# Antibody variants against the response regulator SirA

The target was the response regulator SirA from Gammaproteobacteria.

Target sequence: MPTFDKELDTSGLNCPMPVMKTKKMLQSLEAGQVLHLLATDVGTKSDIPALVNKTGDQIVETSEEGGKFHFYIRKAS

Starting antibody Fv, numbered sequentially along each chain: VH: QVQLVQSGAEVKKPGASVKVSCKAFGYSIIDDYIHWVRQAPGQGLEWVGWIRAKAGYTNYAQKFQGRVTMTRDTSISTAYMELSRLRSDDTAVYYCARQTFTTGYFDIWGQGTMVTVSS VL: DIQMTQSPSSVSASVGDRVTIACRASESVEEAVNWYQQRPGKAPQLLIYAASNLQSGVPSRFSGSGSGTDFTLTINSLQPEDFATYYCQQFLYSPTTFGGGTKLEIK

Modelled complex:
Amino acid sequence: MPTFDKELDTSGLNCPMPVMKTKKMLQSLEAGQVLHLLATDVGTKSDIPALVNKTGDQIVETSEEGGKFHFYIRKAS
Amino acid sequence: QVQLVQSGAEVKKPGASVKVSCKAFGYSIIDDYIHWVRQAPGQGLEWVGWIRAKAGYTNYAQKFQGRVTMTRDTSISTAYMELSRLRSDDTAVYYCARQTFTTGYFDIWGQGTMVTVSS
Amino acid sequence: DIQMTQSPSSVSASVGDRVTIACRASESVEEAVNWYQQRPGKAPQLLIYAASNLQSGVPSRFSGSGSGTDFTLTINSLQPEDFATYYCQQFLYSPTTFGGGTKLEIK
């Protein structure tokens, strides 16, 4: 598993709450820091890529395990 | 100038199906969730489900699971809701509503489609 | 499912009055509550989002407050166009749920 600086667990939350909380968390990170996001809402599989595409941050890894979607997102400069 | 326009009223018999369309004008639905909300005469608002337009993912309220199918055609910015095995208590106005993928509110609603189910 | 209980179910008021409508969630929904106005025969329209934020184009006489389980919509100095039904909605948990509505009628 990739190392990370912050973790955000949005398990059980409905769209678009995972994306809204992720956007807020990413705004608080410094460049190069990694956010580990956990989600259960299937919408995140479309929304998180769309979010980082707009913000310029980078998904460095994704996985699905334990009934959750995992995203590792690096904050851009 | 941005609006959602729904297909016209439908009258159906019990056991039939109905398919309602919701076309976006003035923008593309690619970044949207399209929600469907119904309102029986004199009653409140009831959420039916959503479709994420880009990927086609759906989420349906439990009471409609197995009877509702939501689809979309992003090339014409149109979402669809099909409800099968209709019964009289499905009589309602069906609204589509936009939620952008980064917000939690329905800021644009279609005009509503009356579906009447009677023998 | 999260129940959203609105009160009162109806209220009669006069132009110029101040009206407060309450919405209570069965569990905490943080600030994830919206308010909609529905005029007879029309689709709902967004008034307030995330408990207290006024949607663009909505008159400043409308305000929202609350967090957790208790939320209010306040209309200061009612206008003729404000006679409608008002709904709250929680959007934190699936399924999103609406309150039963509050019908605001002219006295």

All structures and binding effects described here were inferred by computation, and none was observed in an experiment.

## CDR-H2 beside target D47

The first step, heavy R52N in CDR-H2, left predicted binding essentially unchanged. The arginine had formed a salt bridge with D47 on a target helix, whereas the shorter asparagine only grazed target S46 and D47. The ion pair apparently brought little net benefit, perhaps because pairing two charges also costs them some hydration. The starting design remained the template, the best design so far and the basis for the next step.

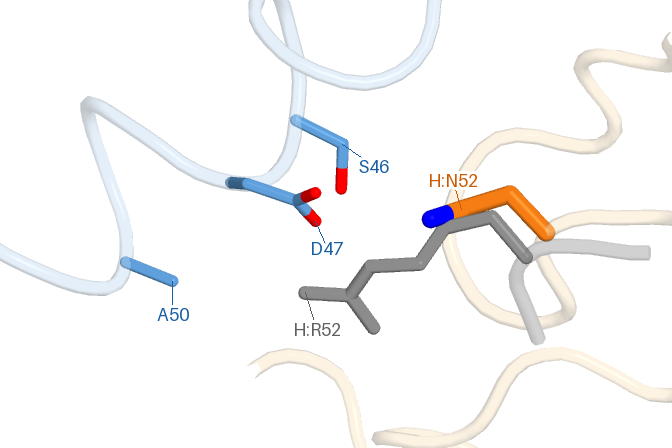
Heavy R52N, with the old side chain in gray, the new one in orange and target S46, D47 and A50 in blue. Dashes in these pictures mark polar contacts in a single prediction; the text counts only contacts that most of the models share.

## The CDR3 loops and their surroundings

With light L92Y in CDR-L3, the antibody was predicted to bind more tightly. Leucine had rested against target L13 and M17 while its backbone hydrogen-bonded to that of target N14. Tyrosine preserved all of this and also reached target K21, and the neighboring light F91 gained contact with target P16. The longer, flatter side chain probably covered more of the surface where the target loop runs into a helix. This variant became the template.

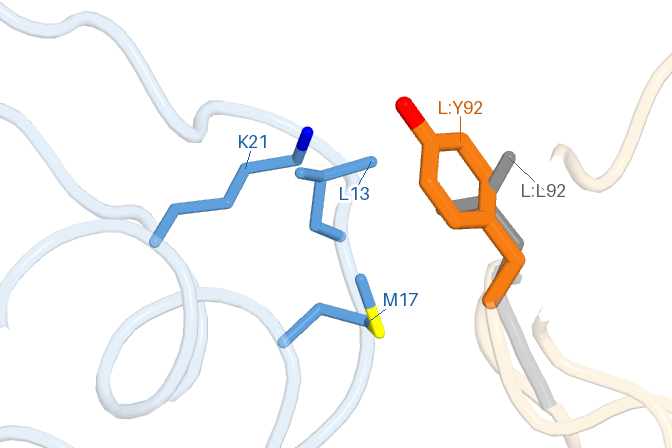
Light L92Y with target L13, M17 and K21.

Heavy F101W, in CDR-H3, was expected to enhance affinity and was carried forward. Both rings lay against the same helical residues of the target: V19, D47, A50, L51 and K54. Elsewhere, light S94 gained a main-chain hydrogen bond with target G12, and heavy R52 stopped leaning on target S46. Since the partners of heavy position 101 stayed the same, the likely explanation was that the larger indole filled this partly hydrophobic patch more completely.

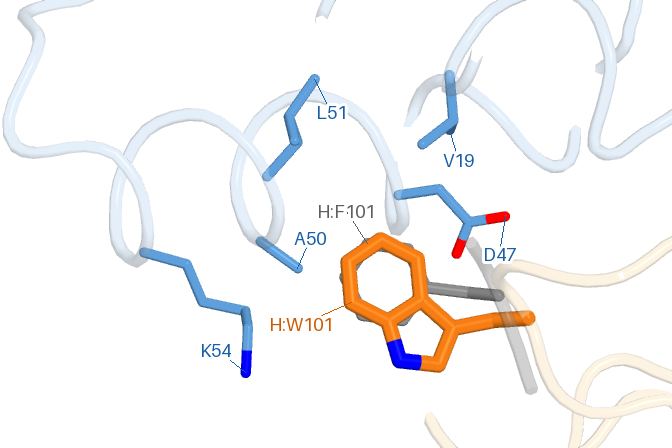
Heavy F101W among target V19, D47, A50, L51 and K54.

At the same position, heavy W101Q gave weaker predicted binding. Glutamine stayed against target D47 but gave up V19, A50, L51 and K54. A flexible, polar amide offers little of the broad nonpolar face that suits valine, alanine and leucine, which plausibly accounted for the loss. The template kept its tryptophan.

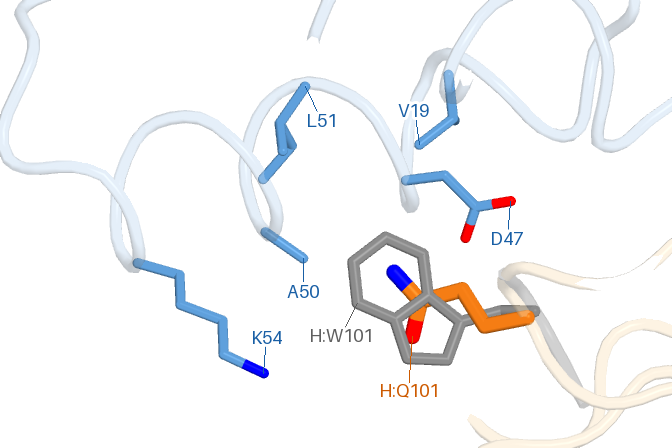
Heavy W101Q among target V19, D47, A50, L51 and K54.

The next step combined light E30R/Y92R, and predicted binding was greatly reduced. In CDR-L1, light E30 had formed a salt bridge with target K21, and its replacement found no stable partner. Light R92 retained target L13 and the backbone bond to N14 but lost M17 and K21, while heavy Y33 picked up contact with target G43. Placing arginines near a target lysine was probably unfavorable in addition to the lost contacts, although this step could not divide the cost between the substitutions. Neither was kept.

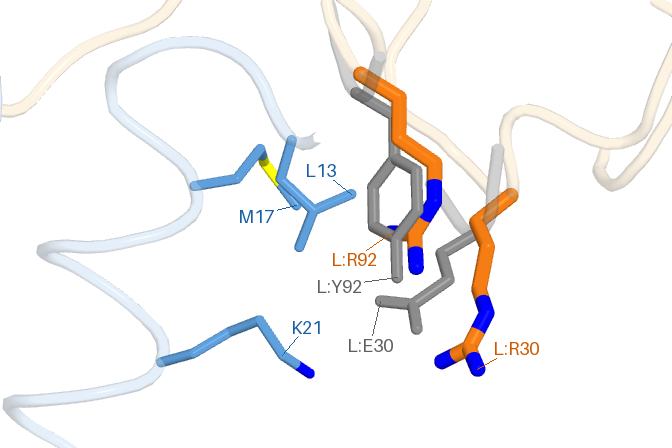
Light E30R/Y92R with target L13, M17 and K21.

The variant carrying light F91Y/Y92R was predicted to bind more weakly than the template and was set aside. Light Y91 behaved like the phenylalanine, lying against target P16 and M17 and hydrogen-bonding through its backbone to N14. Light R92 again lost the packing against target M17 and K21, and its charge sat close to that of the lysine. The contacts thus pointed toward the arginine, though it was never tried alone. The steeper fall in the previous step suggested that reversing the charge of light E30 had carried a cost of its own.

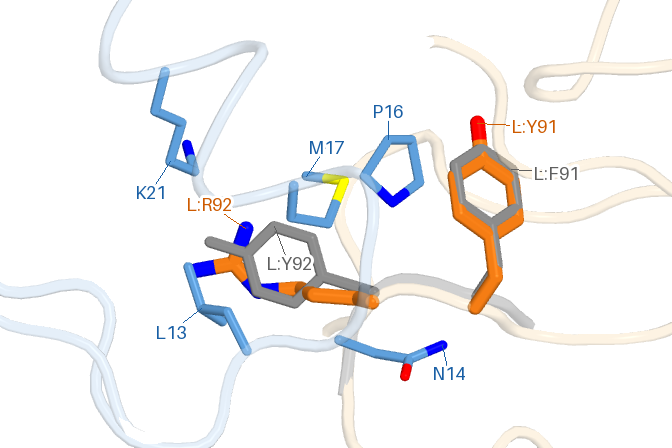
Light F91Y/Y92R with target L13, N14, P16, M17 and K21.

## Around the rim of the interface

Predicted binding was about the same after heavy R52Q/K54N in CDR-H2, so the template stood. Glutamine exchanged the salt bridge for hydrogen bonds to target D47 and the backbone of target G43. Heavy position 54 only brushed target S46, whether as lysine or asparagine, and heavy Y57 lost its contact with that serine. As in the first step, a positive charge opposite target D47 appeared dispensable.

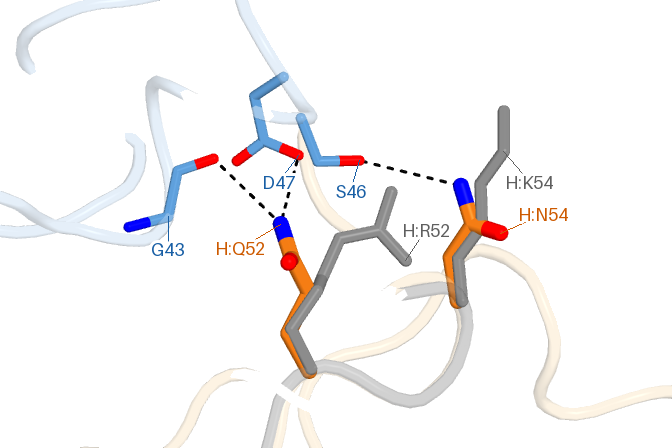
Heavy R52Q/K54N with target G43, S46 and D47.

Light S94H, in CDR-L3, was expected neither to help nor to hurt and was not adopted. Histidine lost the serine's packing against target N14 but held the hydrogen bond to target G12. That bond joined main chain to main chain, which may explain how it survived such a different side chain.

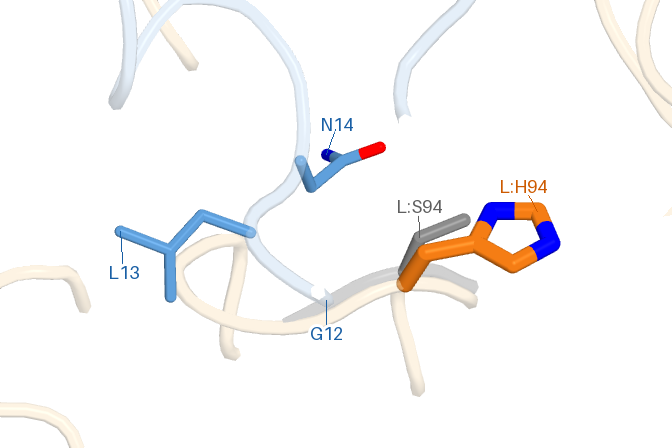
Light S94H beside target G12, L13 and N14.

Heavy R52K/T103M made no appreciable difference to predicted binding. Lysine took over the salt bridge to target D47, and in CDR-H3 methionine made only the glancing contact with target P16 that threonine had made. With the charge conserved and the extra hydrophobic length apparently unused, little had changed at the interface, and the template stayed as it was.

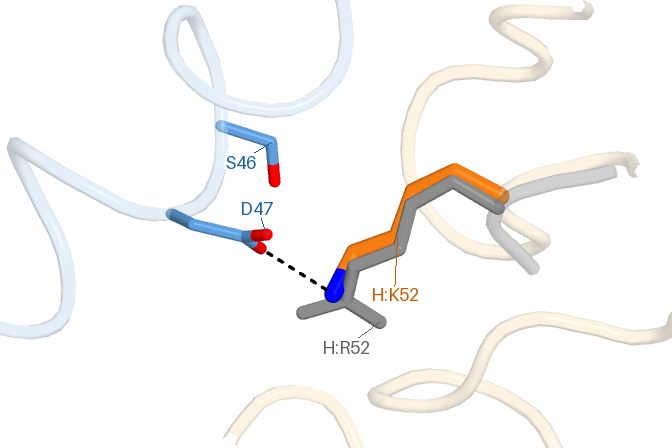
Heavy R52K beside target S46 and D47.

With light S52D in CDR-L2, predicted binding was unchanged. Neither serine nor aspartate made lasting contact with SirA, so the added negative charge was presumably too remote to matter. The serine was retained.

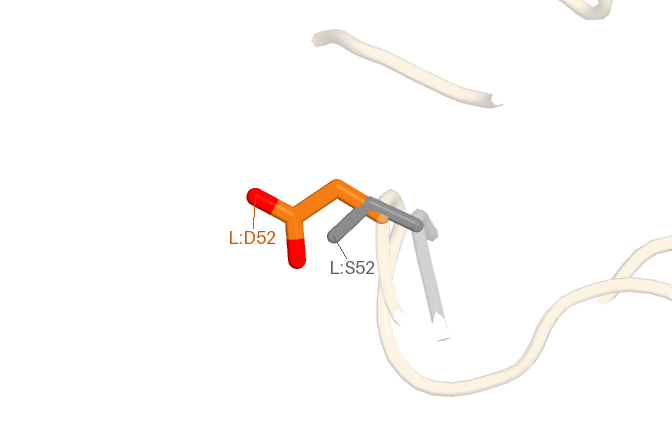
Light S52D, with no target residue near enough to be drawn.

## The heavy-chain face

Heavy Y33F/T103V was expected to reduce affinity and was not carried forward. In CDR-H1, heavy Y33 had touched target C15 and D47 and hydrogen-bonded to the aspartate. Phenylalanine, which lacks the hydroxyl, kept only C15, and heavy Y57 also slipped away from target S46. Valine at heavy position 103 remained at the fringe of target P16. A phenolic hydroxyl is a good donor for a carboxylate, so its removal was the likelier cause, but the paired substitutions left that unproven.

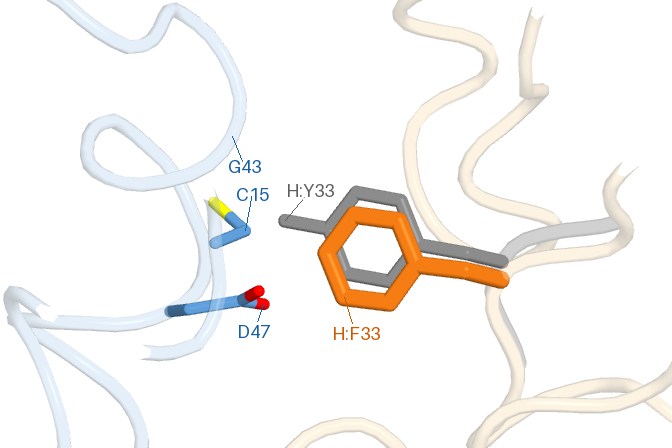
Heavy Y33F with target C15, G43 and D47.

After heavy W50S in CDR-H2, the antibody was predicted to bind about as tightly as before. Tryptophan had lain against target C15 and V42, whereas serine had no consistent contact with SirA. The contacts did not explain why so large a ring could be removed at so little cost. Heavy W50 stayed in the template.

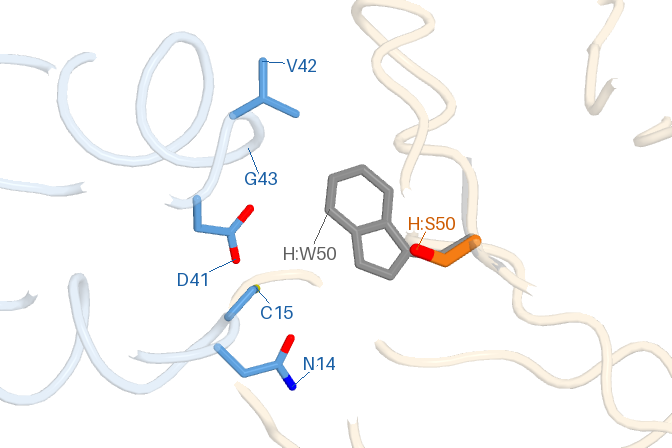
Heavy W50S with target N14, C15, D41, V42 and G43.

Heavy K54R left predicted affinity where it had been, and the template was unaltered. Arginine, like lysine, merely skimmed target S46. Exchanging one long, positive side chain for another at this edge of the site seemed to offer the target nothing new.

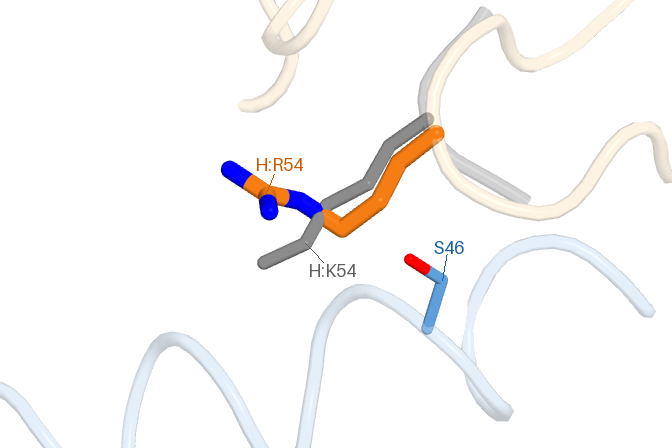
Heavy K54R beside target S46.

For heavy W101R, back in CDR-H3, predicted binding was weaker. Arginine lay against target D47 without forming a salt bridge, and the contacts with target V19, A50, L51 and K54 disappeared, just as they had with glutamine. Despite the aspartate, this patch appeared to reward aromatic surface more than complementary charge, so tryptophan remained.

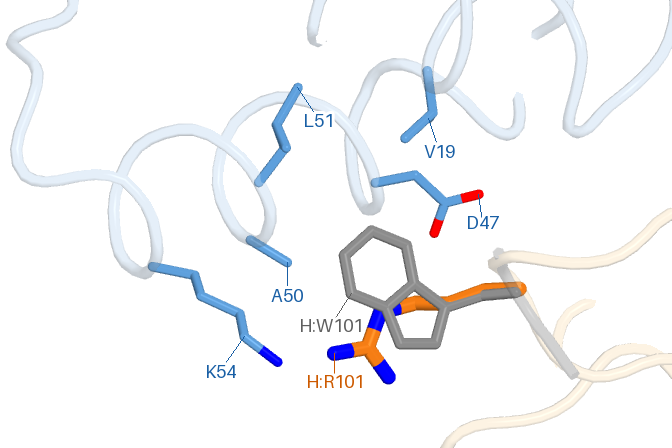
Heavy W101R among target V19, D47, A50, L51 and K54.

## CDR-L3 and the edge of CDR-H2

Heavy K54V/light Y93W improved predicted binding, and both substitutions entered the template. Valine had the same marginal contact with target S46 as lysine. In CDR-L3, tyrosine had touched only target L13, while tryptophan extended over G12 as well. Glycine leaves its backbone accessible to a flat ring, so the indole was a plausible source of the gain, although neither substitution was tested alone.

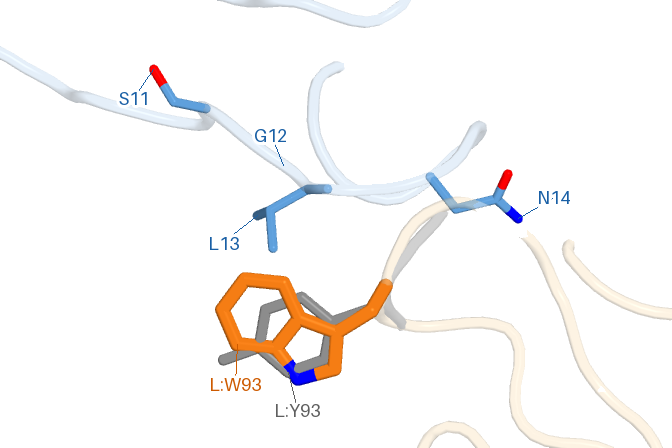
Light Y93W with target S11, G12, L13 and N14.

The variant with heavy Y57N/light Y92D was predicted to bind far more weakly. Heavy Y57 had spread across target V42, K45 and S46, and asparagine replaced that packing with a hydrogen bond to the V42 backbone. Light D92 kept its main-chain bond to target N14 but lost L13, M17 and K21, forming no salt bridge with the lysine. The adjacent light F91 also lost its bond to target N14 and its contact with P16. Stripping aromatic surface from both chains probably explained the size of the drop, though each one's share was unknown. The template kept both tyrosines.

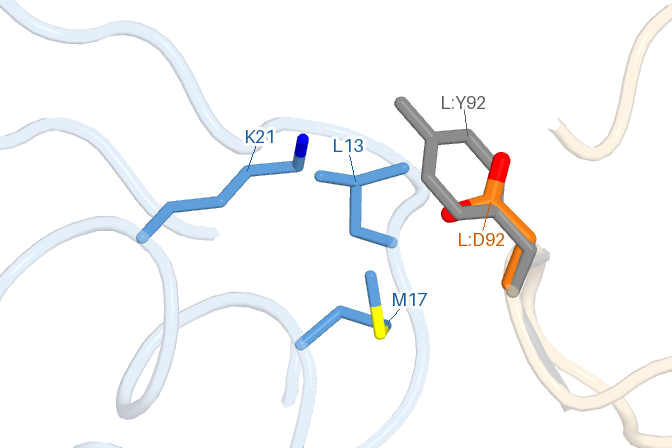
Light Y92D with target L13, M17 and K21.

Heavy V54E was expected to have little effect on affinity and was not taken up. Glutamate hydrogen-bonded to target S46, which valine had scarcely reached, and heavy R52 replaced heavy Y57 in packing against that serine. A hydrogen bond at the rim competes with water, which may be why this one brought no clear benefit.

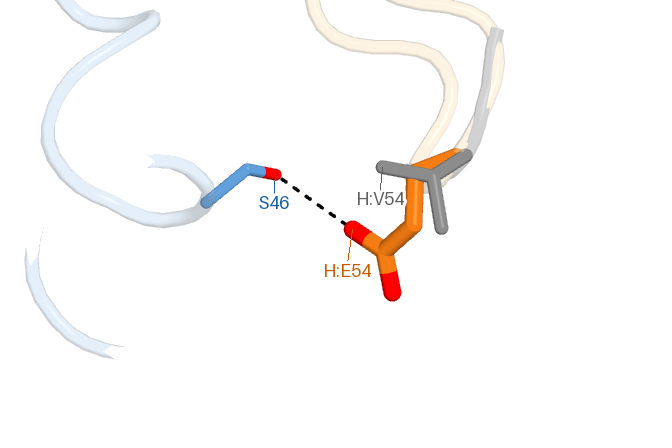
Heavy V54E beside target S46.

With light F91I, predicted binding stayed level with the template's. Isoleucine preserved the backbone hydrogen bond to target N14 and the contact with M17 but no longer reached P16. An aliphatic side chain therefore seemed adequate here, though it gave no advantage, and phenylalanine was retained.

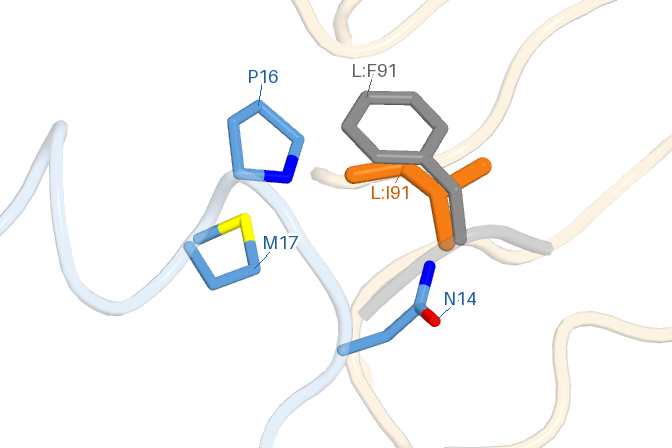
Light F91I with target N14, P16 and M17.

## The interface as a whole

The best design overall carried heavy K54V/F101W and light L92Y/Y93W. It was predicted to bind much more tightly than the starting antibody, and its interface was modelled with confidence.

Final sequence: VH: QVQLVQSGAEVKKPGASVKVSCKAFGYSIIDDYIHWVRQAPGQGLEWVGWIRAVAGYTNYAQKFQGRVTMTRDTSISTAYMELSRLRSDDTAVYYCARQTWTTGYFDIWGQGTMVTVSS VL: DIQMTQSPSSVSASVGDRVTIACRASESVEEAVNWYQQRPGKAPQLLIYAASNLQSGVPSRFSGSGSGTDFTLTINSLQPEDFATYYCQQFYWSPTTFGGGTKLEIK

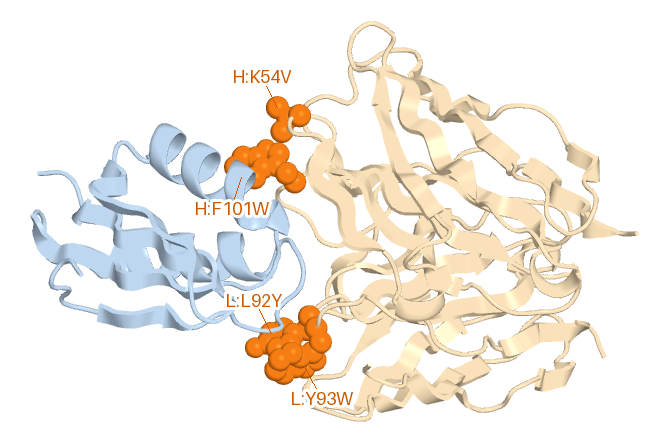
The whole final complex, with SirA in pale blue, the antibody in pale orange and the side chains that differ from the start as orange spheres.

The predictions favored broad aromatic side chains on two parts of SirA. Against the helical patch around target V19, A50 and L51, heavy position 101 did best with tryptophan, ahead of phenylalanine, glutamine and arginine. Along the target stretch from G12 to K21, tyrosine was preferred at light position 92, with CDR-L3 backbone hydrogen bonds to target G12 and N14 holding the loop alongside. Light position 91 accepted either phenylalanine or isoleucine against target M17.

On the less direct evidence of paired substitutions, the predictions also favored light W93 over target G12 and L13, heavy Y57 against target V42 and K45, the hydroxyl of heavy Y33 toward target D47, and an acidic light E30 opposite target K21. Heavy positions 50, 52 and 54 and light positions 52 and 94 tolerated the replacements tried. The changes to avoid, as far as predicted affinity went, were trading the rings at heavy 101 and light 92 for polar or charged side chains and, probably, shrinking heavy Y57, removing the heavy Y33 hydroxyl or bringing positive charge close to target K21.